# Antibody Fv variants against a DUF2922 domain-containing protein from Natronincola peptidivorans

Target sequence: MNRRLRLLFKTTEGRTVALNIADPKDNLEVSEVQQAMQIILDENAVQTSYGELDEIHSAYIIETTTDTLIEAV

Starting Fv, numbered sequentially along each chain: VH: QVQLQQSGAEVKKPGESLKISCEASGYKGTDLRIGWVRQMPGKGLEWMGIIYMEDSETRYSPPFQGQVTITADRSITTAYLEWSSLKASDTAMYYCARVRKFMGSLQLDPWGQGTLVTVSS VL: DIQMTQSPDSLAVSLGERATINCESSQTLYNSKYKSNFLAWYQQKPGQPPKLLISWASVRKSGVPDRFSGSGSGTSFTLTISSLQAEDVAVYYCQQSLELPLTFGQGTRLEIK

The two are predicted to dock like this:
Amino acid sequence: MNRRLRLLFKTTEGRTVALNIADPKDNLEVSEVQQAMQIILDENAVQTSYGELDEIHSAYIIETTTDTLIEAV
Amino acid sequence: QVQLQQSGAEVKKPGESLKISCEASGYKGTDLRIGWVRQMPGKGLEWMGIIYMEDSETRYSPPFQGQVTITADRSITTAYLEWSSLKASDTAMYYCARVRKFMGSLQLDPWGQGTLVTVSS
Amino acid sequence: DIQMTQSPDSLAVSLGERATINCESSQTLYNSKYKSNFLAWYQQKPGQPPKLLISWASVRKSGVPDRFSGSGSGTSFTLTISSLQAEDVAVYYCQQSLELPLTFGQGTRLEIK
Repeated sequence: MNRRLRLLFKTTEGRTVALNIADPKDNLEVSEVQQAMQIILDENAVQTSYGELDEIHSAYIIETTTDTLIEAV
Repeated sequence: QVQLQQSGAEVKKPGESLKISCEASGYKGTDLRIGWVRQMPGKGLEWMGIIYMEDSETRYSPPFQGQVTITADRSITTAYLEWSSLKASDTAMYYCARVRKFMGSLQLDPWGQGTLVTVSS
Repeated sequence: DIQMTQSPDSLAVSLGERATINCESSQTLYNSKYKSNFLAWYQQKPGQPPKLLISWASVRKSGVPDRFSGSGSGTSFTLTISSLQAEDVAVYYCQQSLELPLTFGQGTRLEIK
């Protein structure tokens, strides 16, 4: 099972950068994600090569499944 | 972080022109958005309009369309609010604020300190 | 344009008691793409510019005390101060953040009883 929460921010240089969070809890509420992104932005806790985080762009869950065609022994 | 510094208080007579300023500092990007808000004495907040600093596109709230002009000078990261002929009813506090876009939500943060404009005969 | 109406126009509350301010919009502020209500709350203390308190109806900006909370959905929203402090004396404004032109409620003046 591979689930990631992808948080997208816009930087002061106008670029979009992503923070990925592994194994997010089930049943995340949008407000919880928004609150976390607000804190990350306001604390200026993340350095990027494209300037500081400046705006909250979007967030989404990425789910990946693997269908094994050949089993190992 | 972005800071907004407005020009000082003005005392004017009806019919005079006026241009007040809002200088942004601490912003390094290209897509700064500045809004203007009027607050008449003892009254609430009224949205006047916005300028997109990147291309100088403006959008006015209908009561202010044709009543004021919002302009910008990108070289000094400054927005302006201008009257060609002031009226006594223009007496108010004028704020600028940065318009930030958070997942499509338009929010005003930070605000300038305000410019008091007094128009009396 | 989206009209915003606050109630009451003024409110007096004893220190340590709960203050409740209501805001209604002429149309829904729910954005289905982001599954959020696009409503902001501002505080304006005497002689100061407004300060952003809450975004998306319920999300506090950093540095805002947790006694401030926002709730509501669609067209009806509430700002609550759970235990009023002296420094909370201010005028409070709601603002729809969904579309231009932005619009504000008329303001609610909060005083100590």

Every structure and effect described here was computed from a model of the interface, not measured.

## 1. Light-chain p.Ser36His

In this binder, light-chain p.Ser36His was predicted to reduce binding sharply. Ser36, in CDR-L1, had hydrogen-bonded to Gln34 on the target's helix. With histidine, no reliable pose emerged, perhaps because the ring could not stand in for a compact hydroxyl.

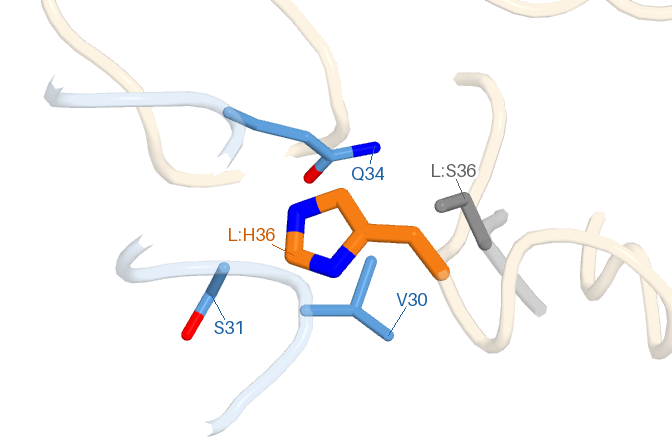
Light-chain p.Ser36His near target Val30, Ser31 and Gln34, with the old side chain gray, the new one orange and target residues blue. In every panel, a dashed line is a polar contact in that particular model; a bond that most other predictions lack is treated as absent in the text.

## 2. Light-chain p.Ser58Thr

The light-chain p.Ser58Thr variant was computed to be inconsequential. Both side chains only grazed target Ser31 from CDR-L2, so the extra methyl apparently had little to engage. Ser58 stayed.

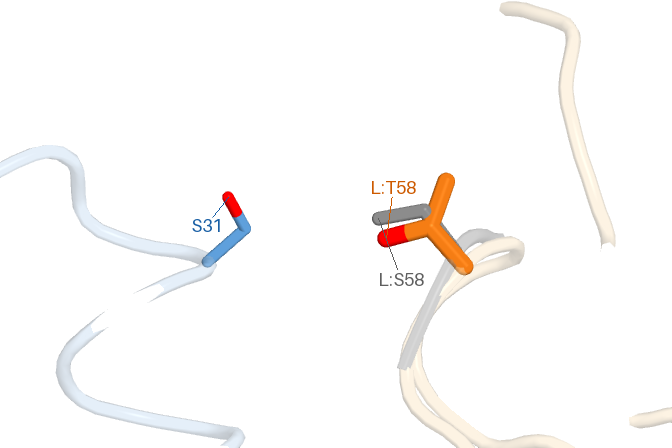
Light-chain p.Ser58Thr beside target Ser31.

## 3. Light-chain p.Trp56His

Owing to light-chain p.Trp56His, the modelled complex weakened. The CDR-L2 tryptophan had rested against target Gln34 and Ile56, whereas histidine reached only Gln34. The smaller, more polar ring probably covered this surface less well, and Trp56 was retained.

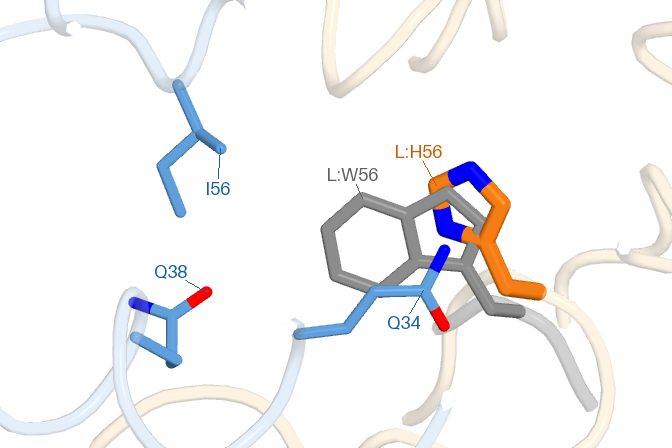
Light-chain p.Trp56His with target Gln34, Gln38 and Ile56.

## 4. Heavy-chain p.Arg100Tyr

On this prediction, heavy-chain p.Arg100Tyr would make binding much weaker. Arg100, in CDR-H3, had made both a salt bridge and a backbone hydrogen bond to target Asp54. The tyrosine variant could not be placed with confidence, suggesting that this acidic stretch wanted a flexible, positively charged donor.

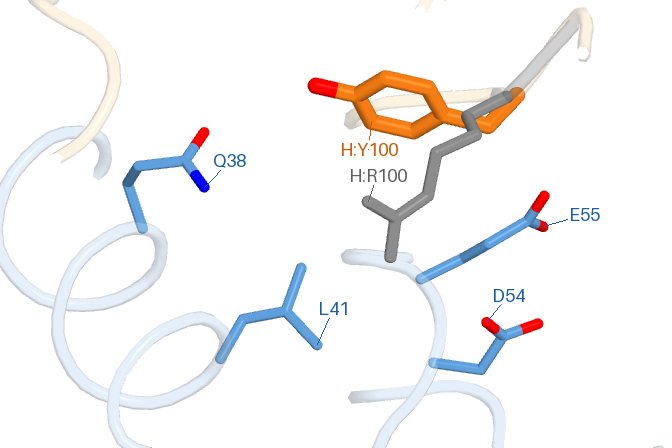
Heavy-chain p.Arg100Tyr with target Gln38, Leu41, Asp54 and Glu55.

## 5. Light-chain p.Ser36Gly

Light-chain p.Ser36Gly left the predicted hold on the target far looser than the working design's. Glycine removed the hydroxyl that had bonded to target Gln34, and the pose was again uncertain. Excess bulk therefore could not be the whole story at this position.

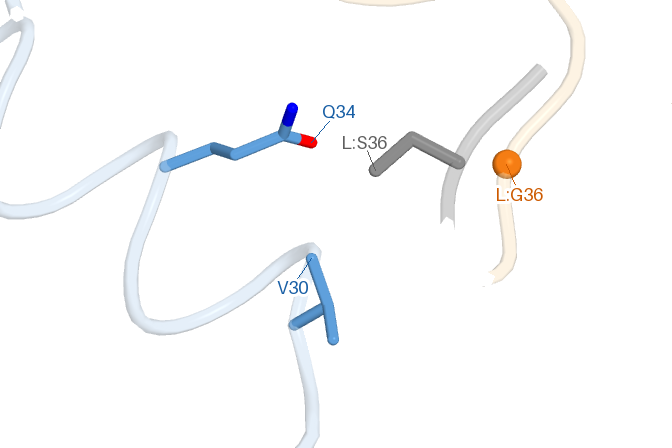
Light-chain p.Ser36Gly near target Val30 and Gln34.

## 6. Heavy-chain p.Tyr27Trp + p.Gly29Asn

Together, heavy-chain p.Tyr27Trp + p.Gly29Asn did not appreciably alter predicted binding. In CDR-H1, Tyr27 had brushed target Asp54, while tryptophan found no consistent partner. Asn29 lay against target Glu13, giving up glycine's backbone hydrogen bond to target Thr12. Gains and losses may have cancelled, and neither edit was kept.

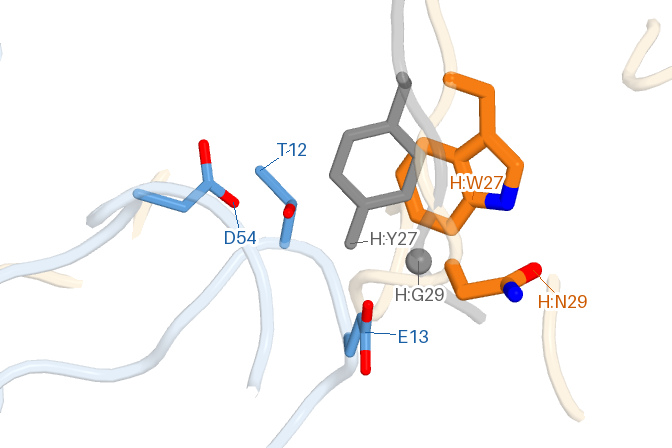
Heavy-chain p.Tyr27Trp + p.Gly29Asn with target Thr12, Glu13 and Asp54.

## 7. Light-chain p.Tyr34Phe

For light-chain p.Tyr34Phe, the computed verdict was neutral. Either ring merely skimmed target Val30 and His57 from CDR-L1, implying that the hydroxyl contributed little. The working design was unchanged.

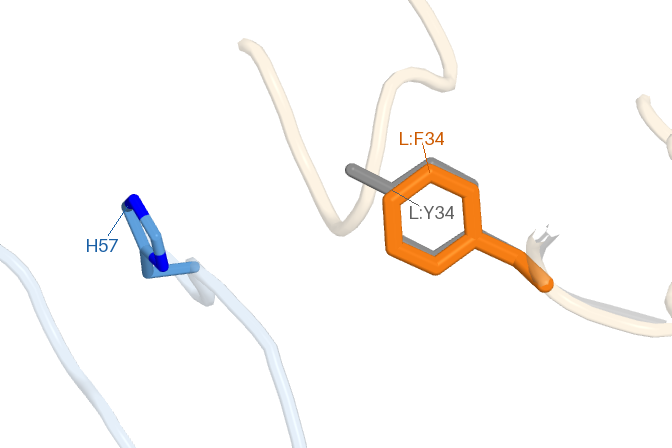
Light-chain p.Tyr34Phe beside target His57.

## 8. Heavy-chain p.Gly29Thr + p.Thr30Arg

With heavy-chain p.Gly29Thr + p.Thr30Arg, the modelled complex strengthened. Thr29 hydrogen-bonded to target Asp54, and the backbone bond to target Thr12 passed from position 29 to Arg30. The arginine also lay against target Glu13, where Thr30 had made no lasting contact. CDR-H1 thus gripped both a loop and a strand of the target, although the credit could not be divided between the edits. Both entered the working design.

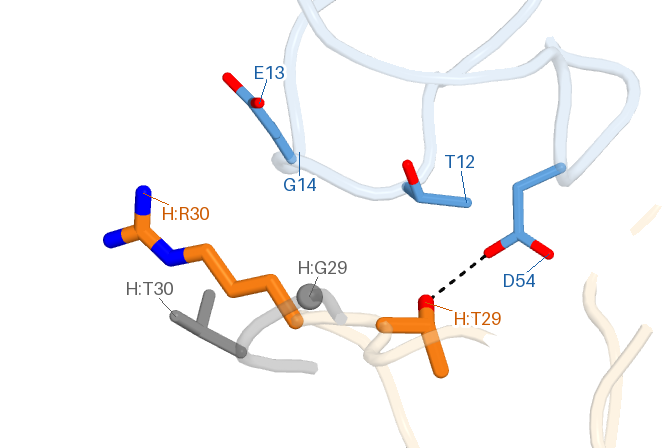
Heavy-chain p.Gly29Thr + p.Thr30Arg with target Thr12, Glu13, Gly14 and Asp54.

## 9. Heavy-chain p.Tyr27Phe + light-chain p.Ser36Arg

Heavy-chain p.Tyr27Phe + light-chain p.Ser36Arg would, by prediction, make binding far weaker. Tyr27 had by now settled against target Thr12 and Glu52, hydrogen-bonding to the latter. The pair removed its hydroxyl along with the serine that engaged target Gln34, and no dependable pose remained. Given the earlier Ser36 variants, the light-chain edit alone might have sufficed.

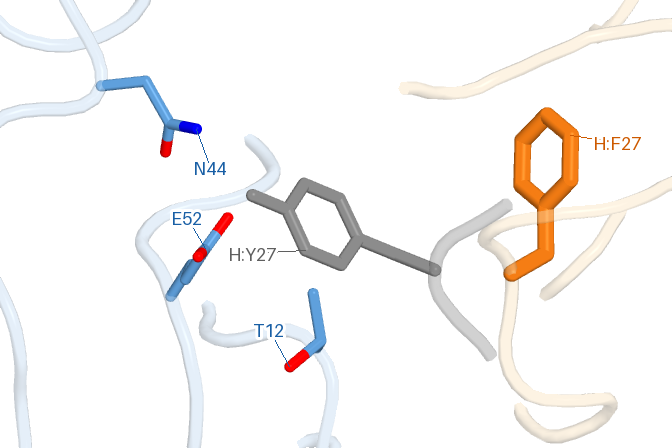
Heavy-chain p.Tyr27Phe, overlaid on the working design's pose, with target Thr12, Asn44 and Glu52.

## 10. Heavy-chain p.Phe102Tyr + light-chain p.Ser36Asp

Heavy-chain p.Phe102Tyr + light-chain p.Ser36Asp greatly loosened the predicted hold. Phe102, in CDR-H3, had nestled against target Leu41, Glu55 and Ile56, but the variant gave no trustworthy arrangement to compare. Since Ser36 and its bond to target Gln34 were also disturbed, this said little about tyrosine itself.

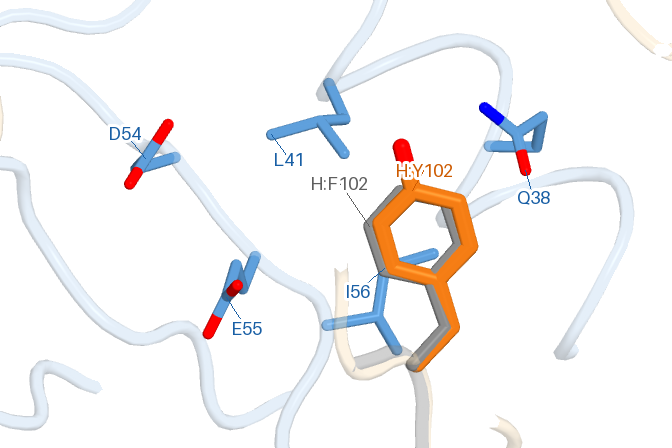
Heavy-chain p.Phe102Tyr with target Leu41, Glu55 and Ile56.

## 11. Heavy-chain p.Thr29Lys + p.Phe102Asp

In this binder, heavy-chain p.Thr29Lys + p.Phe102Asp left predicted binding about the same. Lys29 replaced threonine's hydrogen bond with salt bridges to target Asp54 and Glu55. Asp102 gave up the ring's packing on target Leu41 and Glu55, but stayed against target Ile56 and hydrogen-bonded to its backbone. Meanwhile, heavy-chain Arg30 lost its bond to target Thr12, and heavy-chain Arg100 lost both links to target Asp54. The pair was not adopted.

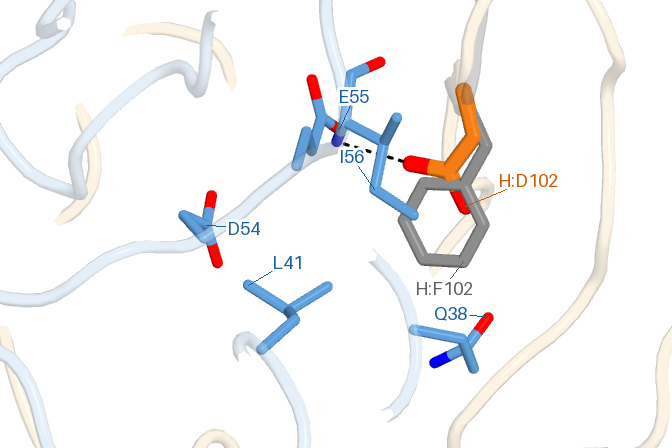
Heavy-chain p.Thr29Lys + p.Phe102Asp, viewed at position 102 with target Leu41, Glu55 and Ile56.

## 12. Heavy-chain p.Phe102Asp

Taken alone, heavy-chain p.Phe102Asp was computed to be beneficial and joined the working design. Aspartate again traded broad aromatic packing for a hydrogen bond to the backbone of target Ile56, plausibly fixing CDR-H3 more precisely along the strand. Around target Asp54, heavy-chain Tyr27 gained a hydrogen bond, Thr29 lost one, and Arg100 lost its salt bridge while keeping its backbone contact. By comparison, Lys29 seemed to have offset this benefit in the previous variant, despite its complementary charge.

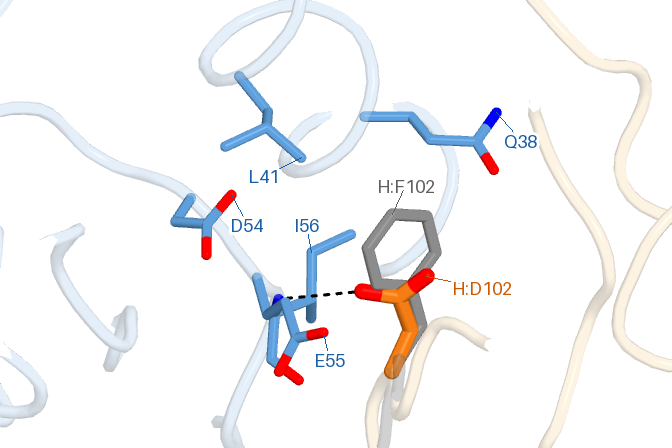
Heavy-chain p.Phe102Asp with target Leu41, Asp54, Glu55 and Ile56.

## 13. Light-chain p.Ser36Asn

Owing to light-chain p.Ser36Asn, the predicted complex weakened markedly. Yet asparagine preserved the hydrogen bond to target Gln34 and added packing there. Light-chain Val59 and Lys61 slipped off target Ser31 and Gln38, respectively, but the contacts hardly explained so large a drop. The position apparently needed serine's particular size and geometry as well as a hydrogen bond.

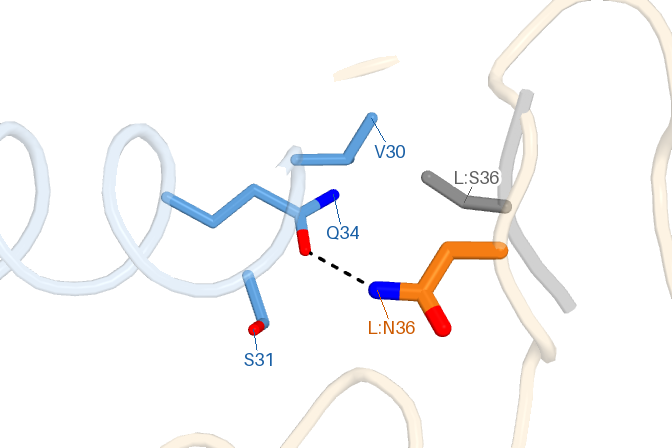
Light-chain p.Ser36Asn with target Val30, Ser31 and Gln34.

## 14. Heavy-chain p.Asp31Leu

On this prediction, heavy-chain p.Asp31Leu would make binding stronger. Asp31, in CDR-H1, had formed a salt bridge with target Lys10. Leucine instead lay across target Lys10, Asp54 and Glu55, and heavy-chain Thr29 regained its bond to Asp54. Charged side chains have hydrocarbon stems, and covering these without bringing another carboxylate to an acidic patch probably outweighed the lost ion pair. Leu31 was carried forward.

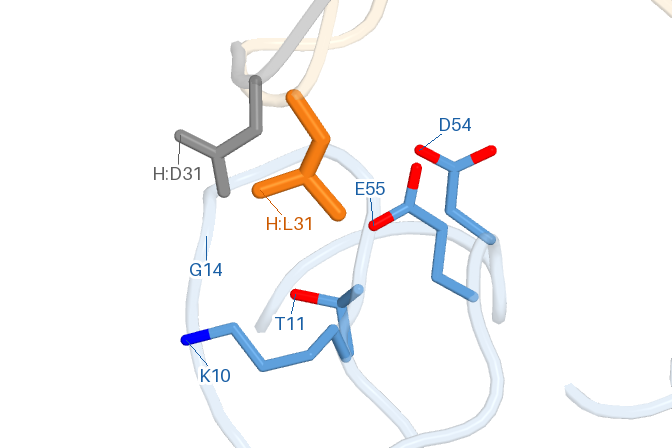
Heavy-chain p.Asp31Leu with target Lys10, Asp54 and Glu55.

## 15. Heavy-chain p.Leu31Val + p.Asp102Tyr

Heavy-chain p.Leu31Val + p.Asp102Tyr left the modelled hold looser than the working design's. The shorter valine scarcely reached target Asp54. Tyr102 restored aromatic packing on target Leu41 and Glu55 but forfeited the backbone bond to target Ile56. Heavy-chain Tyr27 also let go of target Leu53 and Asp54, although heavy-chain Arg100 recovered its salt bridge. Either edit could have been responsible, and both were discarded.

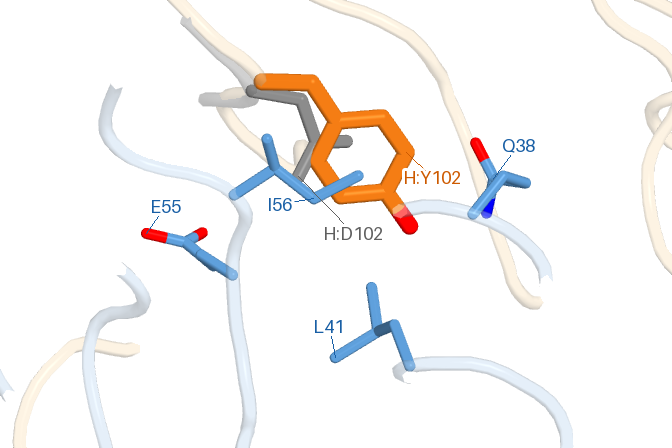
Heavy-chain p.Asp102Tyr with target Leu41, Glu55 and Ile56.

## 16. Heavy-chain p.Thr29Ser + light-chain p.Lys35Asn

Heavy-chain p.Thr29Ser + light-chain p.Lys35Asn did not noticeably change predicted binding. Serine reproduced threonine's packing on target Thr12 and hydrogen bond to target Asp54, suggesting that either hydroxyl could serve. Asn35, in CDR-L1, sat closer against target Val30 than lysine had, while heavy-chain Tyr27 shed some contact with target Leu53 and Asp54. The working design stood.

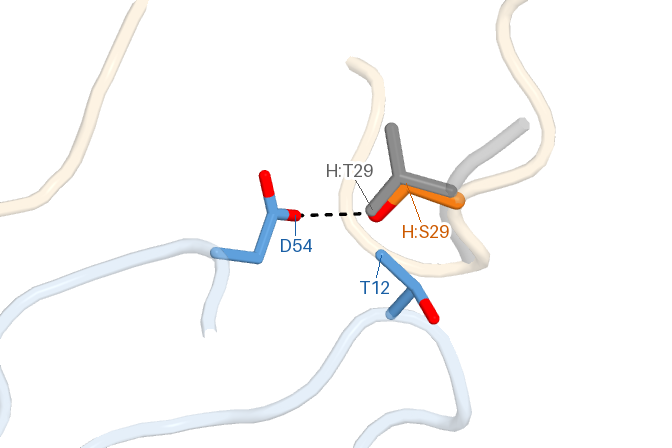
Heavy-chain p.Thr29Ser with target Thr12 and Asp54.

## 17. Light-chain p.Ser55Gly

For light-chain p.Ser55Gly, the computed effect was negligible. This framework serine had only just reached target Gln38, so losing the contact apparently cost little. The edit was not kept.

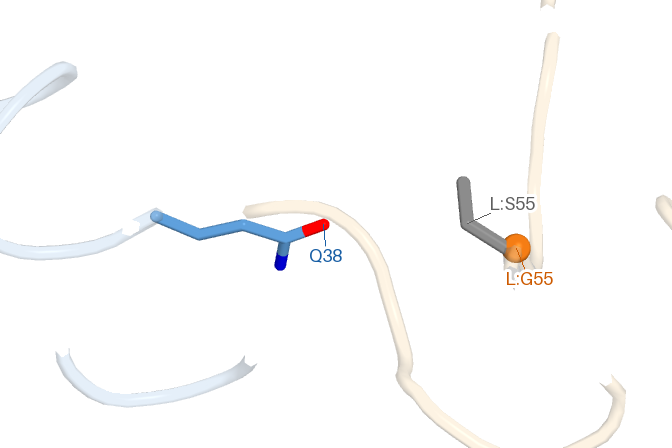
Light-chain p.Ser55Gly near target Gln38.

## The final design and what the target wants

The best design came from variant 14 and carried heavy-chain p.Gly29Thr + p.Thr30Arg + p.Asp31Leu + p.Phe102Asp, with the light chain unchanged. It was predicted to bind far better than the starting Fv, with a confidently modelled interface.

Final sequence: VH: QVQLQQSGAEVKKPGESLKISCEASGYKTRLLRIGWVRQMPGKGLEWMGIIYMEDSETRYSPPFQGQVTITADRSITTAYLEWSSLKASDTAMYYCARVRKDMGSLQLDPWGQGTLVTVSS VL: DIQMTQSPDSLAVSLGERATINCESSQTLYNSKYKSNFLAWYQQKPGQPPKLLISWASVRKSGVPDRFSGSGSGTSFTLTISSLQAEDVAVYYCQQSLELPLTFGQGTRLEIK

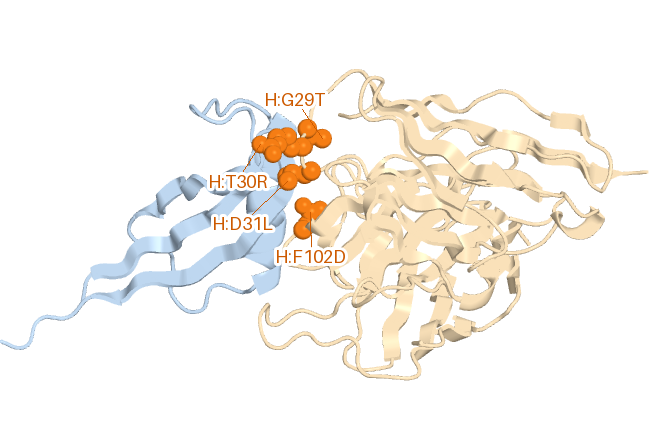
The whole final complex, with the target pale blue, the binder pale orange and side chains that differ from the start as orange spheres.

The predictions favored a heavy chain organized around target Asp54, Glu55 and Ile56. Heavy-chain Arg33 and Arg98 supplied salt bridges to the acidic pair, while Arg100, Lys101, Asp102 and Met103 formed hydrogen bonds along this stretch. Position 102 did better with aspartate bonding to the target backbone than with phenylalanine. In CDR-H1, the preferred combination was a small hydroxyl at 29, arginine at 30 against the target's Thr12–Glu13 loop, and leucine at 31 over the charged side chains, with Tyr27 alongside.

Facing the target's helix, the predictions favored light-chain Ser36 at Gln34 and the large ring of light-chain Trp56 over Gln34 and Gln38. Light-chain Val59, Arg60 and Ser62 extended the contact, though they were never varied. Light-chain positions 34, 35, 55 and 58 tolerated the edits tried, without predicted gain.

The edits to avoid were any replacement of light-chain Ser36, histidine for light-chain Trp56 and tyrosine for heavy-chain Arg100. Nor did the predictions reward salt bridges for their own sake, as backbone hydrogen bonds and well-fitted packing appeared to serve this charged surface at least as well.